The nanobody in this run covers a stretch of beta sheet on the protein component of ribonuclease P from Eubacteriales, along with a neighboring helix and nearby loops. The surface mixes hydrophobic side chains with many arginines and lysines.

The target sequence: MAKTFSLKKANRLRKNRDFQIVYHRGRSQGSPLMALIARKSRYGYRVGFTCGKKVGNSVTRNRARRLMKENFRLMQGRIVGNWDMVFVGRAPIRDADFKAVGQSMEKLLLKAGIFK

The starting nanobody: QVQLQESGGGSVQPGGSLTLSCAASGYTSSLYWMGWFRQAPGKENEGVAAIRTRSGSTTYADSVKGRFTISRDNAKDTVYLRMNSLKPEDTAIYYCASNDDDVDFGSYAFYWGQGTQVTVSS

Residues are numbered sequentially along each chain, not by an antibody scheme. Every structure and outcome here is a computed prediction, with no lab measurement behind it. Each variant makes one change in the nanobody's CDR3 loop and is compared with the current lead, which is initially the starting design.

## Variant 1: Gly106 to Arg

With Gly106 changed to Arg, the nanobody is predicted to bind worse. The glycine only grazes the target's Tyr23 and His24, and the variant has no reliable placement on the target. The loop may depend on glycine's small size or backbone freedom.

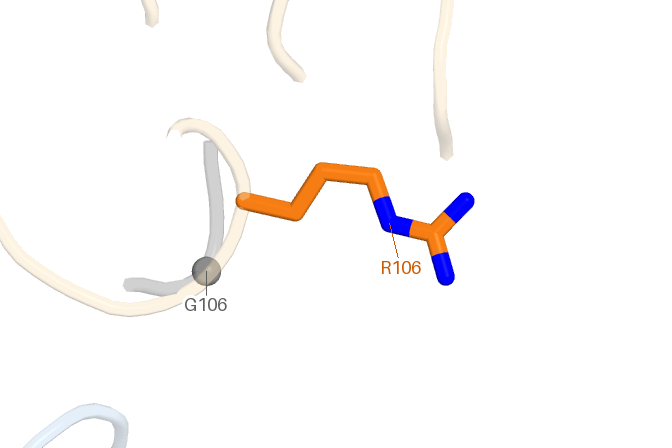
Gly106 to Arg, with no target residue near enough to draw; close-ups show the old side chain in gray, the new one in orange and target residues in blue. The close-ups each come from a single predicted structure, whose polar contacts are dashed; the text follows the consensus of the predictions, so the two can differ.

## Variant 2: Tyr108 to Arg

Changing Tyr108 to Arg also gives worse predicted binding. The tyrosine rests on the target's Ala35, Ile37 and Val88 and hydrogen-bonds to its Arg90. The arginine version finds no convincing fit, plausibly because it brings a positive charge to a hydrophobic patch beside another arginine.

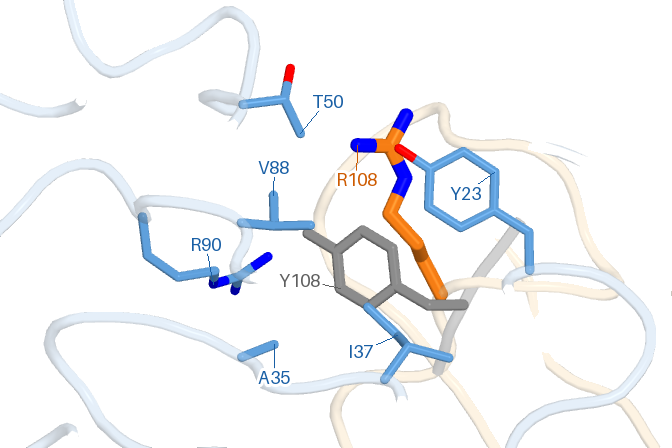
Tyr108 to Arg, with target residues including Ala35, Ile37, Val88 and Arg90.

## Variant 3: Asp101 to Gly

The Asp101 to Gly variant is predicted to bind worse. The aspartate lightly contacts the target's Gly52, Lys53, Lys54 and Arg90, and without it the binding position becomes uncertain. Its negative charge probably suits these basic neighbors even without a close bond.

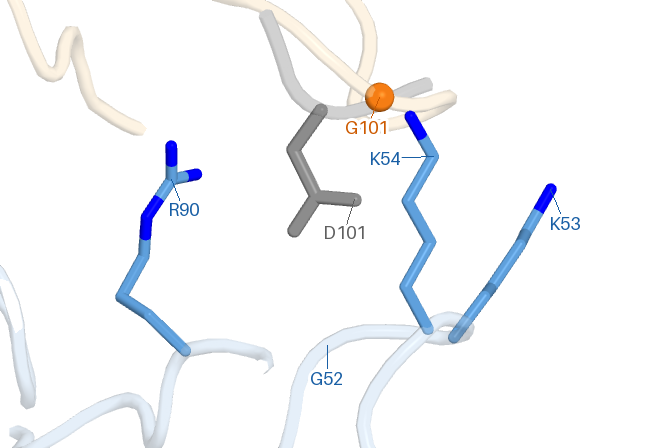
Asp101 to Gly, with the target's Gly52, Lys53, Lys54 and Arg90.

## Variant 4: Tyr108 to Ile

Replacing Tyr108 with Ile worsens predicted binding, and no dependable complex emerges. Isoleucine is hydrophobic, like the target's Ala35, Ile37 and Val88, but it may be too short to cover them as a flat ring does.

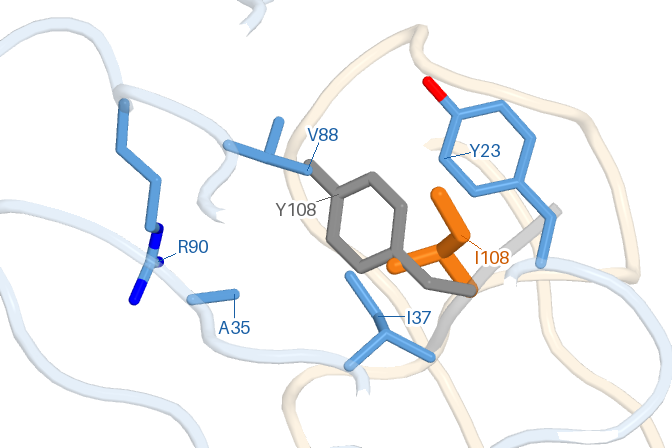
Tyr108 to Ile, with the target's Tyr23, Ala35, Ile37, Val88 and Arg90.

## Variant 5: Asp100 to Glu

Asp100 to Glu is predicted to bind worse. The aspartate makes a salt bridge with the target's Arg90 while its backbone hydrogen-bonds to the target's Lys54. Glutamate keeps the charge yet leaves the docking in doubt, suggesting that side-chain length matters for holding both partners.

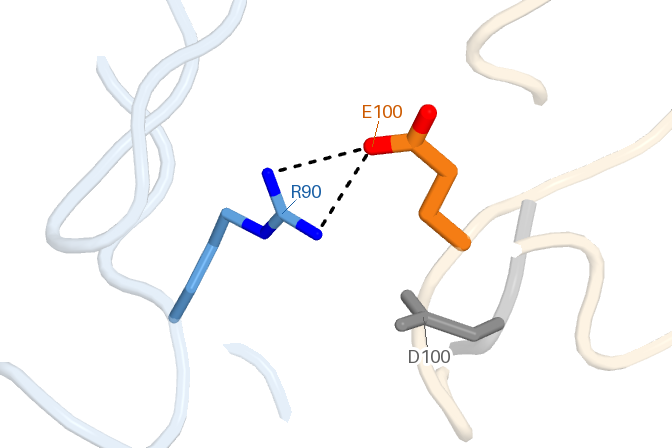
Asp100 to Glu, with the target's Arg90.

## Variant 6: Tyr108 to Trp

With Tyr108 changed to Trp, the nanobody is predicted to bind about as well as before, and the current lead stays. Tryptophan still covers the target's Ala35, Ile37 and Val88 and adds Tyr23, but loses the hydrogen bond to Arg90. The nanobody's Ser107 also settles against the target's His24.

The extra packing may offset the lost bond. Alongside the Arg and Ile results, this suggests that a broad aromatic ring is what position 108 needs.

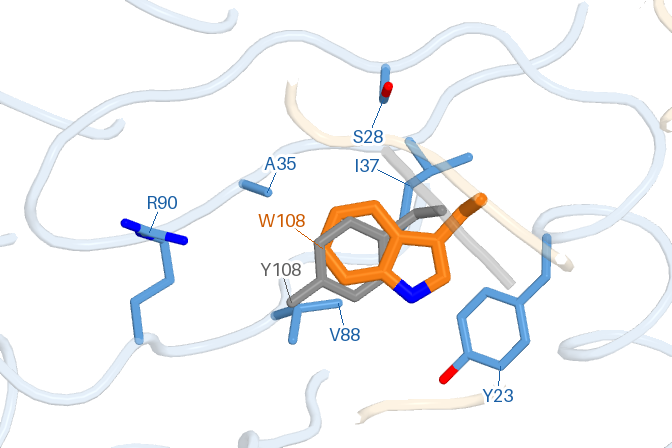
Tyr108 to Trp, with target residues including Tyr23, Ala35, Ile37, Val88 and Arg90.

## Variant 7: Gly106 to Phe

Swapping Gly106 for Phe gives worse predicted binding. Glycine's faint contact with the target's Tyr23 and His24 gives way to an unresolved interface. Since charged and hydrophobic replacements both do poorly, bulk or loop shape is a likelier cause than charge.

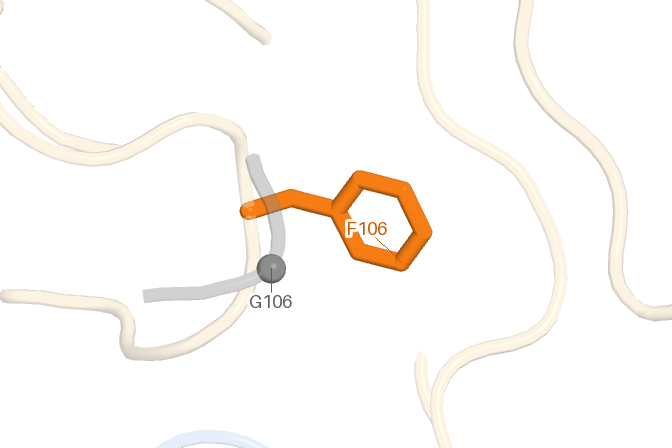
Gly106 to Phe, with no target residue near enough to draw.

## Variant 8: Asp100 to Tyr

The nanobody is predicted to bind worse when Asp100 becomes Tyr. A neutral ring cannot form the salt bridge with the target's Arg90, and the variant cannot be placed with confidence. As with glutamate, the added size may also be a problem.

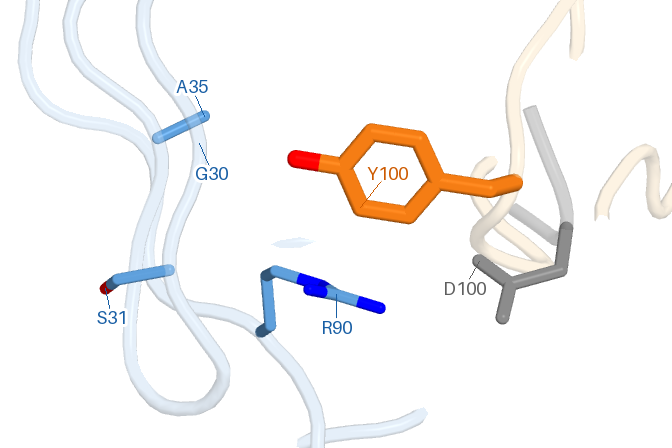
Asp100 to Tyr, with the target's Gly30, Ser31, Ala35 and Arg90.

## Variant 9: Asp101 to His

Asp101 to His leads to worse predicted binding, with no clear docked arrangement. Like glycine, histidine removes a negative charge near the target's Lys53, Lys54 and Arg90, which may explain both results.

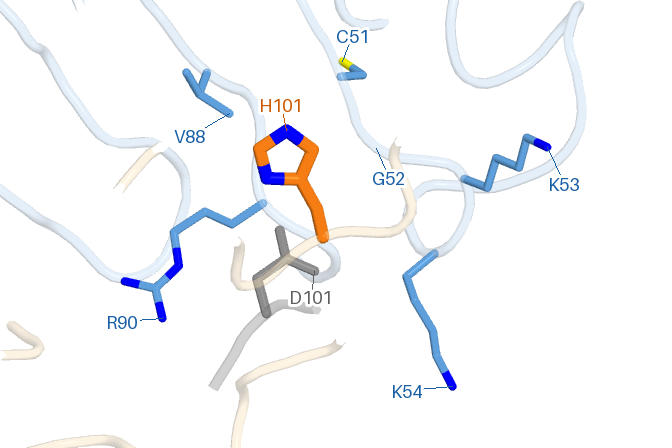
Asp101 to His, with target residues including Gly52, Lys53, Lys54 and Arg90.

## Variant 10: Asn99 to Asp

Turning Asn99 into Asp is predicted to make binding worse. The asparagine just brushes the target's Arg90, so an acid might seem a natural partner, yet the modelled complex becomes unreliable. The contacts do not explain why.

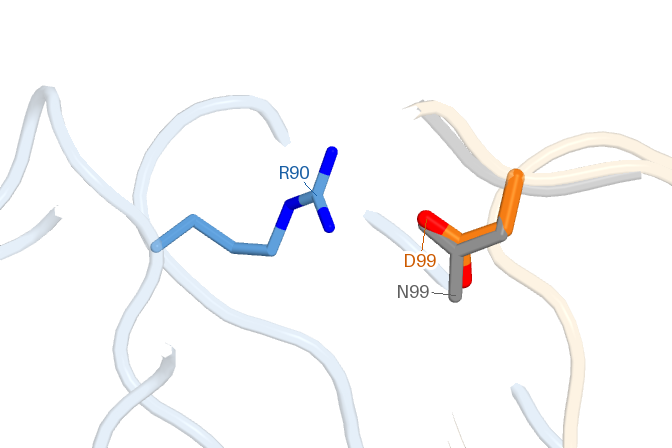
Asn99 to Asp, with the target's Arg90.

## Variant 11: Val103 to Ile

The Val103 to Ile variant is predicted to bind far better and becomes the current lead. Valine makes no consistent contact, whereas isoleucine, one carbon larger, reaches the target's Val88. Elsewhere, the nanobody's Gly47 gains a backbone-to-backbone hydrogen bond with the target's His24, and its Ser107 now lies against the target's Tyr23.

The added carbon probably fills a hydrophobic gap and helps the rest of the nanobody settle.

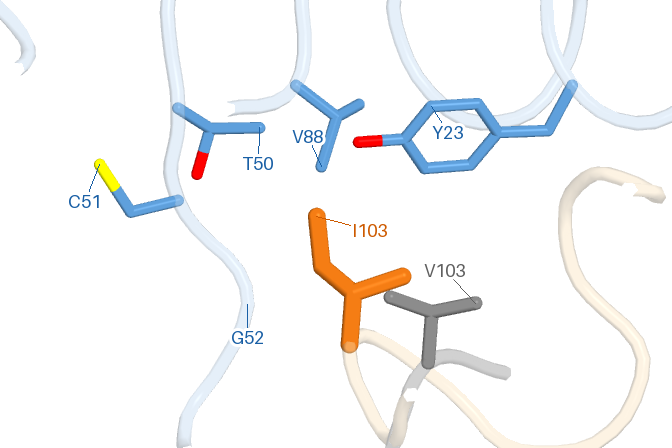
Val103 to Ile, with the target's Tyr23, Thr50, Cys51, Gly52 and Val88.

## Variant 12: Ala109 to Gln

Changing Ala109 to Gln gives far worse predicted binding. The alanine's backbone hydrogen-bonds to the target's Ser28, and the variant has no trustworthy fit. Glutamine has the same backbone atoms, so its longer side chain may be crowding this close approach.

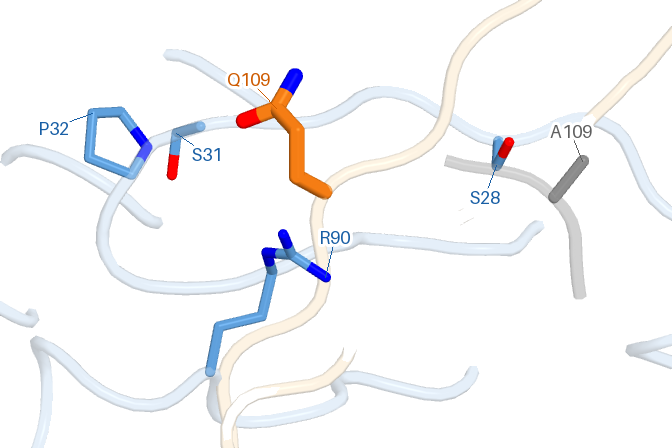
Ala109 to Gln, with the target's Ser28, Ser31, Pro32 and Arg90.

## Variant 13: Asp104 to Glu

With Asp104 changed to Glu, the nanobody is predicted to bind better, and this change joins Ile103 in the current lead. The aspartate's hydrogen bond to the target's Gln20 gives way to glancing contacts with Tyr23, Thr50, Cys51 and Arg65.

Nearby, the nanobody's Asp102 gains a backbone-to-backbone hydrogen bond with the target's Lys53, and Ile103 meets the target's Tyr23. Meanwhile, the nanobody's Ser107 loosens from Tyr23, and its Asn99 loses a hydrogen bond that it makes to the target's Arg90 in the previous lead. The benefit may come from the loop reseating more than from glutamate's own contacts.

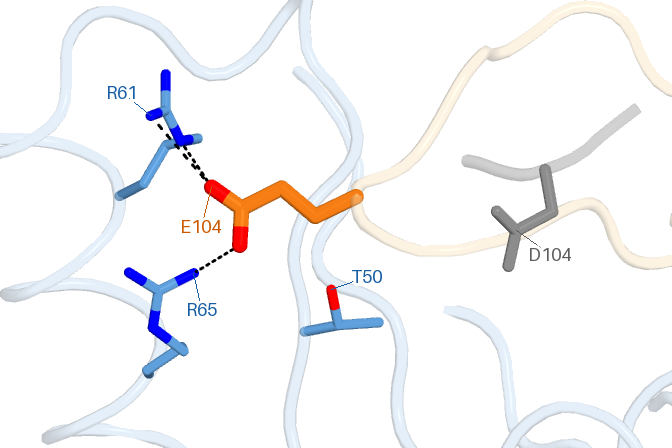
Asp104 to Glu, with the target's Thr50, Arg61 and Arg65.

## Variant 14: Gly106 to Leu

Gly106 to Leu is predicted to bind far worse. The glycine now skims only the target's Tyr23, yet replacing it again leaves the nanobody without a definite position. This fits a role for glycine in shaping the loop.

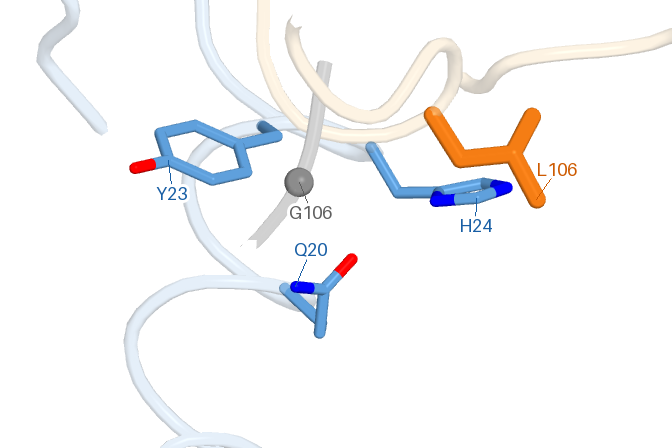
Gly106 to Leu, with the target's Gln20, Tyr23 and His24.

## Variant 15: Asp101 to Thr

Predicted binding is far worse when Asp101 becomes Thr. In the current lead, the aspartate sits against the target's Gly52, and with threonine no credible complex appears. Like glycine and histidine, threonine lacks the negative charge that this basic region seems to favor.

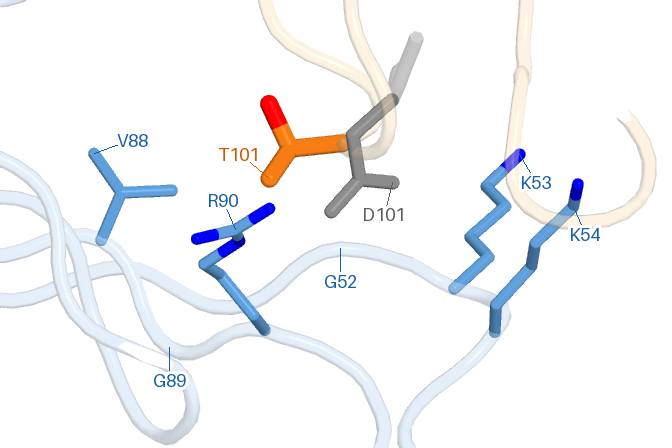
Asp101 to Thr, with target residues including Gly52, Lys53, Lys54 and Arg90.

## Variant 16: Asp100 to Glu

Tried again on the current lead, Asp100 to Glu is predicted to bind far worse. The aspartate still links the target's Lys54 and Arg90, and lengthening it again makes the docking uncertain. The changes at 103 and 104 do not seem to have relaxed this requirement.

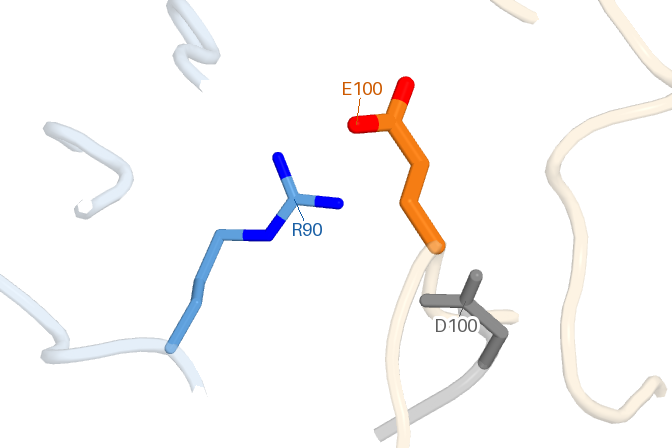
Asp100 to Glu, with the target's Arg90.

## Variant 17: Ile103 to Leu

Exchanging Ile103 for Leu gives far worse predicted binding. Isoleucine nestles against the target's Tyr23, Cys51 and Val88, while leucine meets Gly52 instead and the nanobody shifts. Its framework residues Phe37 and Glu44 lose their packing with the target's His24 and Arg25, respectively, and its Asp102 loses the backbone bond to the target's Lys53.

Leucine and isoleucine are the same size but branch at different points. The site appears to need both isoleucine's shape and its extra reach over valine.

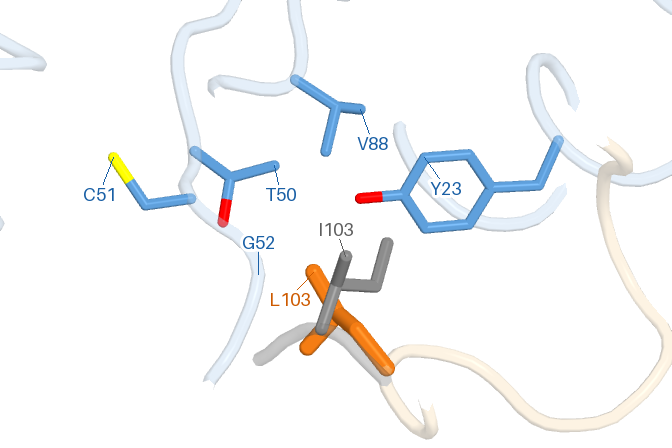
Ile103 to Leu, with the target's Tyr23, Thr50, Cys51, Gly52 and Val88.

## Variant 18: Tyr111 to Gly

The Tyr111 to Gly variant is predicted to bind far worse. The tyrosine has only marginal contact with the target's Arg90, and glycine has no lasting contact at all. So small a loss hardly explains the result, and the ring may instead support the base of CDR3.

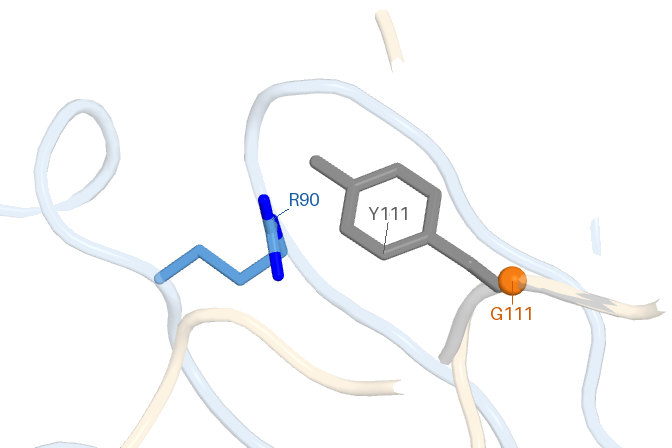
Tyr111 to Gly, with the target's Arg90.

## Variant 19: Ser107 to Trp

When Ser107 becomes Trp, the nanobody is predicted to bind better, and the change is kept. Serine grazes the target's Tyr23, and tryptophan only lightly contacts Tyr23 and Gln20. The clearer gains are at the target's Arg90, which recovers its hydrogen bond with the nanobody's Asn99 and forms a salt bridge with Asp101. The large ring may act indirectly, by steadying the loop.

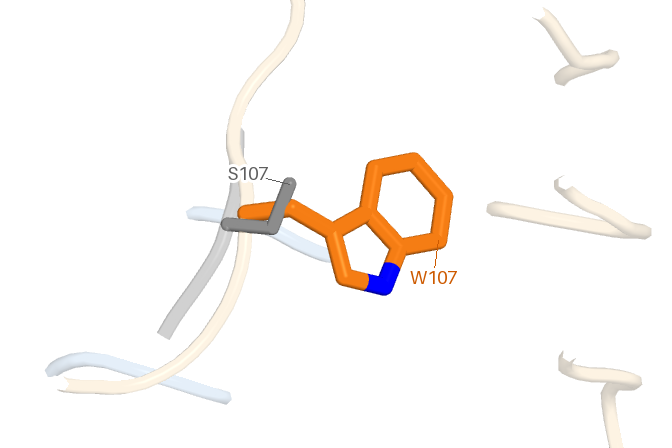
Ser107 to Trp, with no target residue near enough to draw.

## What this target wants

The best design carries Val103 to Ile, Asp104 to Glu and Ser107 to Trp. It is predicted to bind far better than the start, with a confidently modelled interface.

Its sequence: QVQLQESGGGSVQPGGSLTLSCAASGYTSSLYWMGWFRQAPGKENEGVAAIRTRSGSTTYADSVKGRFTISRDNAKDTVYLRMNSLKPEDTAIYYCASNDDDIEFGWYAFYWGQGTQVTVSS

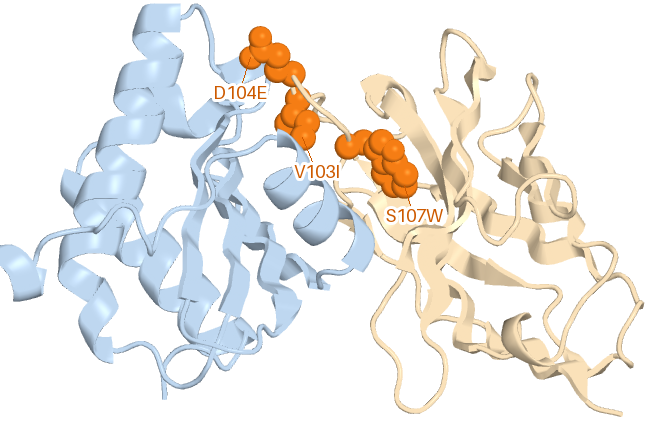
The final complex, with the target in pale blue, the nanobody in pale orange and the side chains that differ from the start as orange spheres.

The predictions favor an acidic CDR3 facing the target's basic residues. The nanobody's Asp100 and Asp101 pair with the target's Arg90, helped by neutral Asn99, while Asp102 pairs with the target's Lys53. Beside them, the hydrophobic patch around the target's Tyr23, Ala35, Ile37 and Val88 favors an aromatic ring at nanobody position 108 and isoleucine at 103. Glutamate at 104 and tryptophan at 107 seem to help mainly through other loop residues.

The framework also contributes, although it is never varied here. Its Phe37, Gln39, Glu44, Asn45, Gly47 and Trp112 engage the target from His24 to Ser28, and Glu44 also pairs with the target's Arg39.

The predictions argue against adding bulk at nanobody positions 106 and 109, removing the ring at 108 or 111, neutralizing Asp101 or making Asn99 acidic. Even close substitutes, such as glutamate at 100 or leucine at 103, are disfavored, so length and branching appear to matter along with charge and hydrophobicity.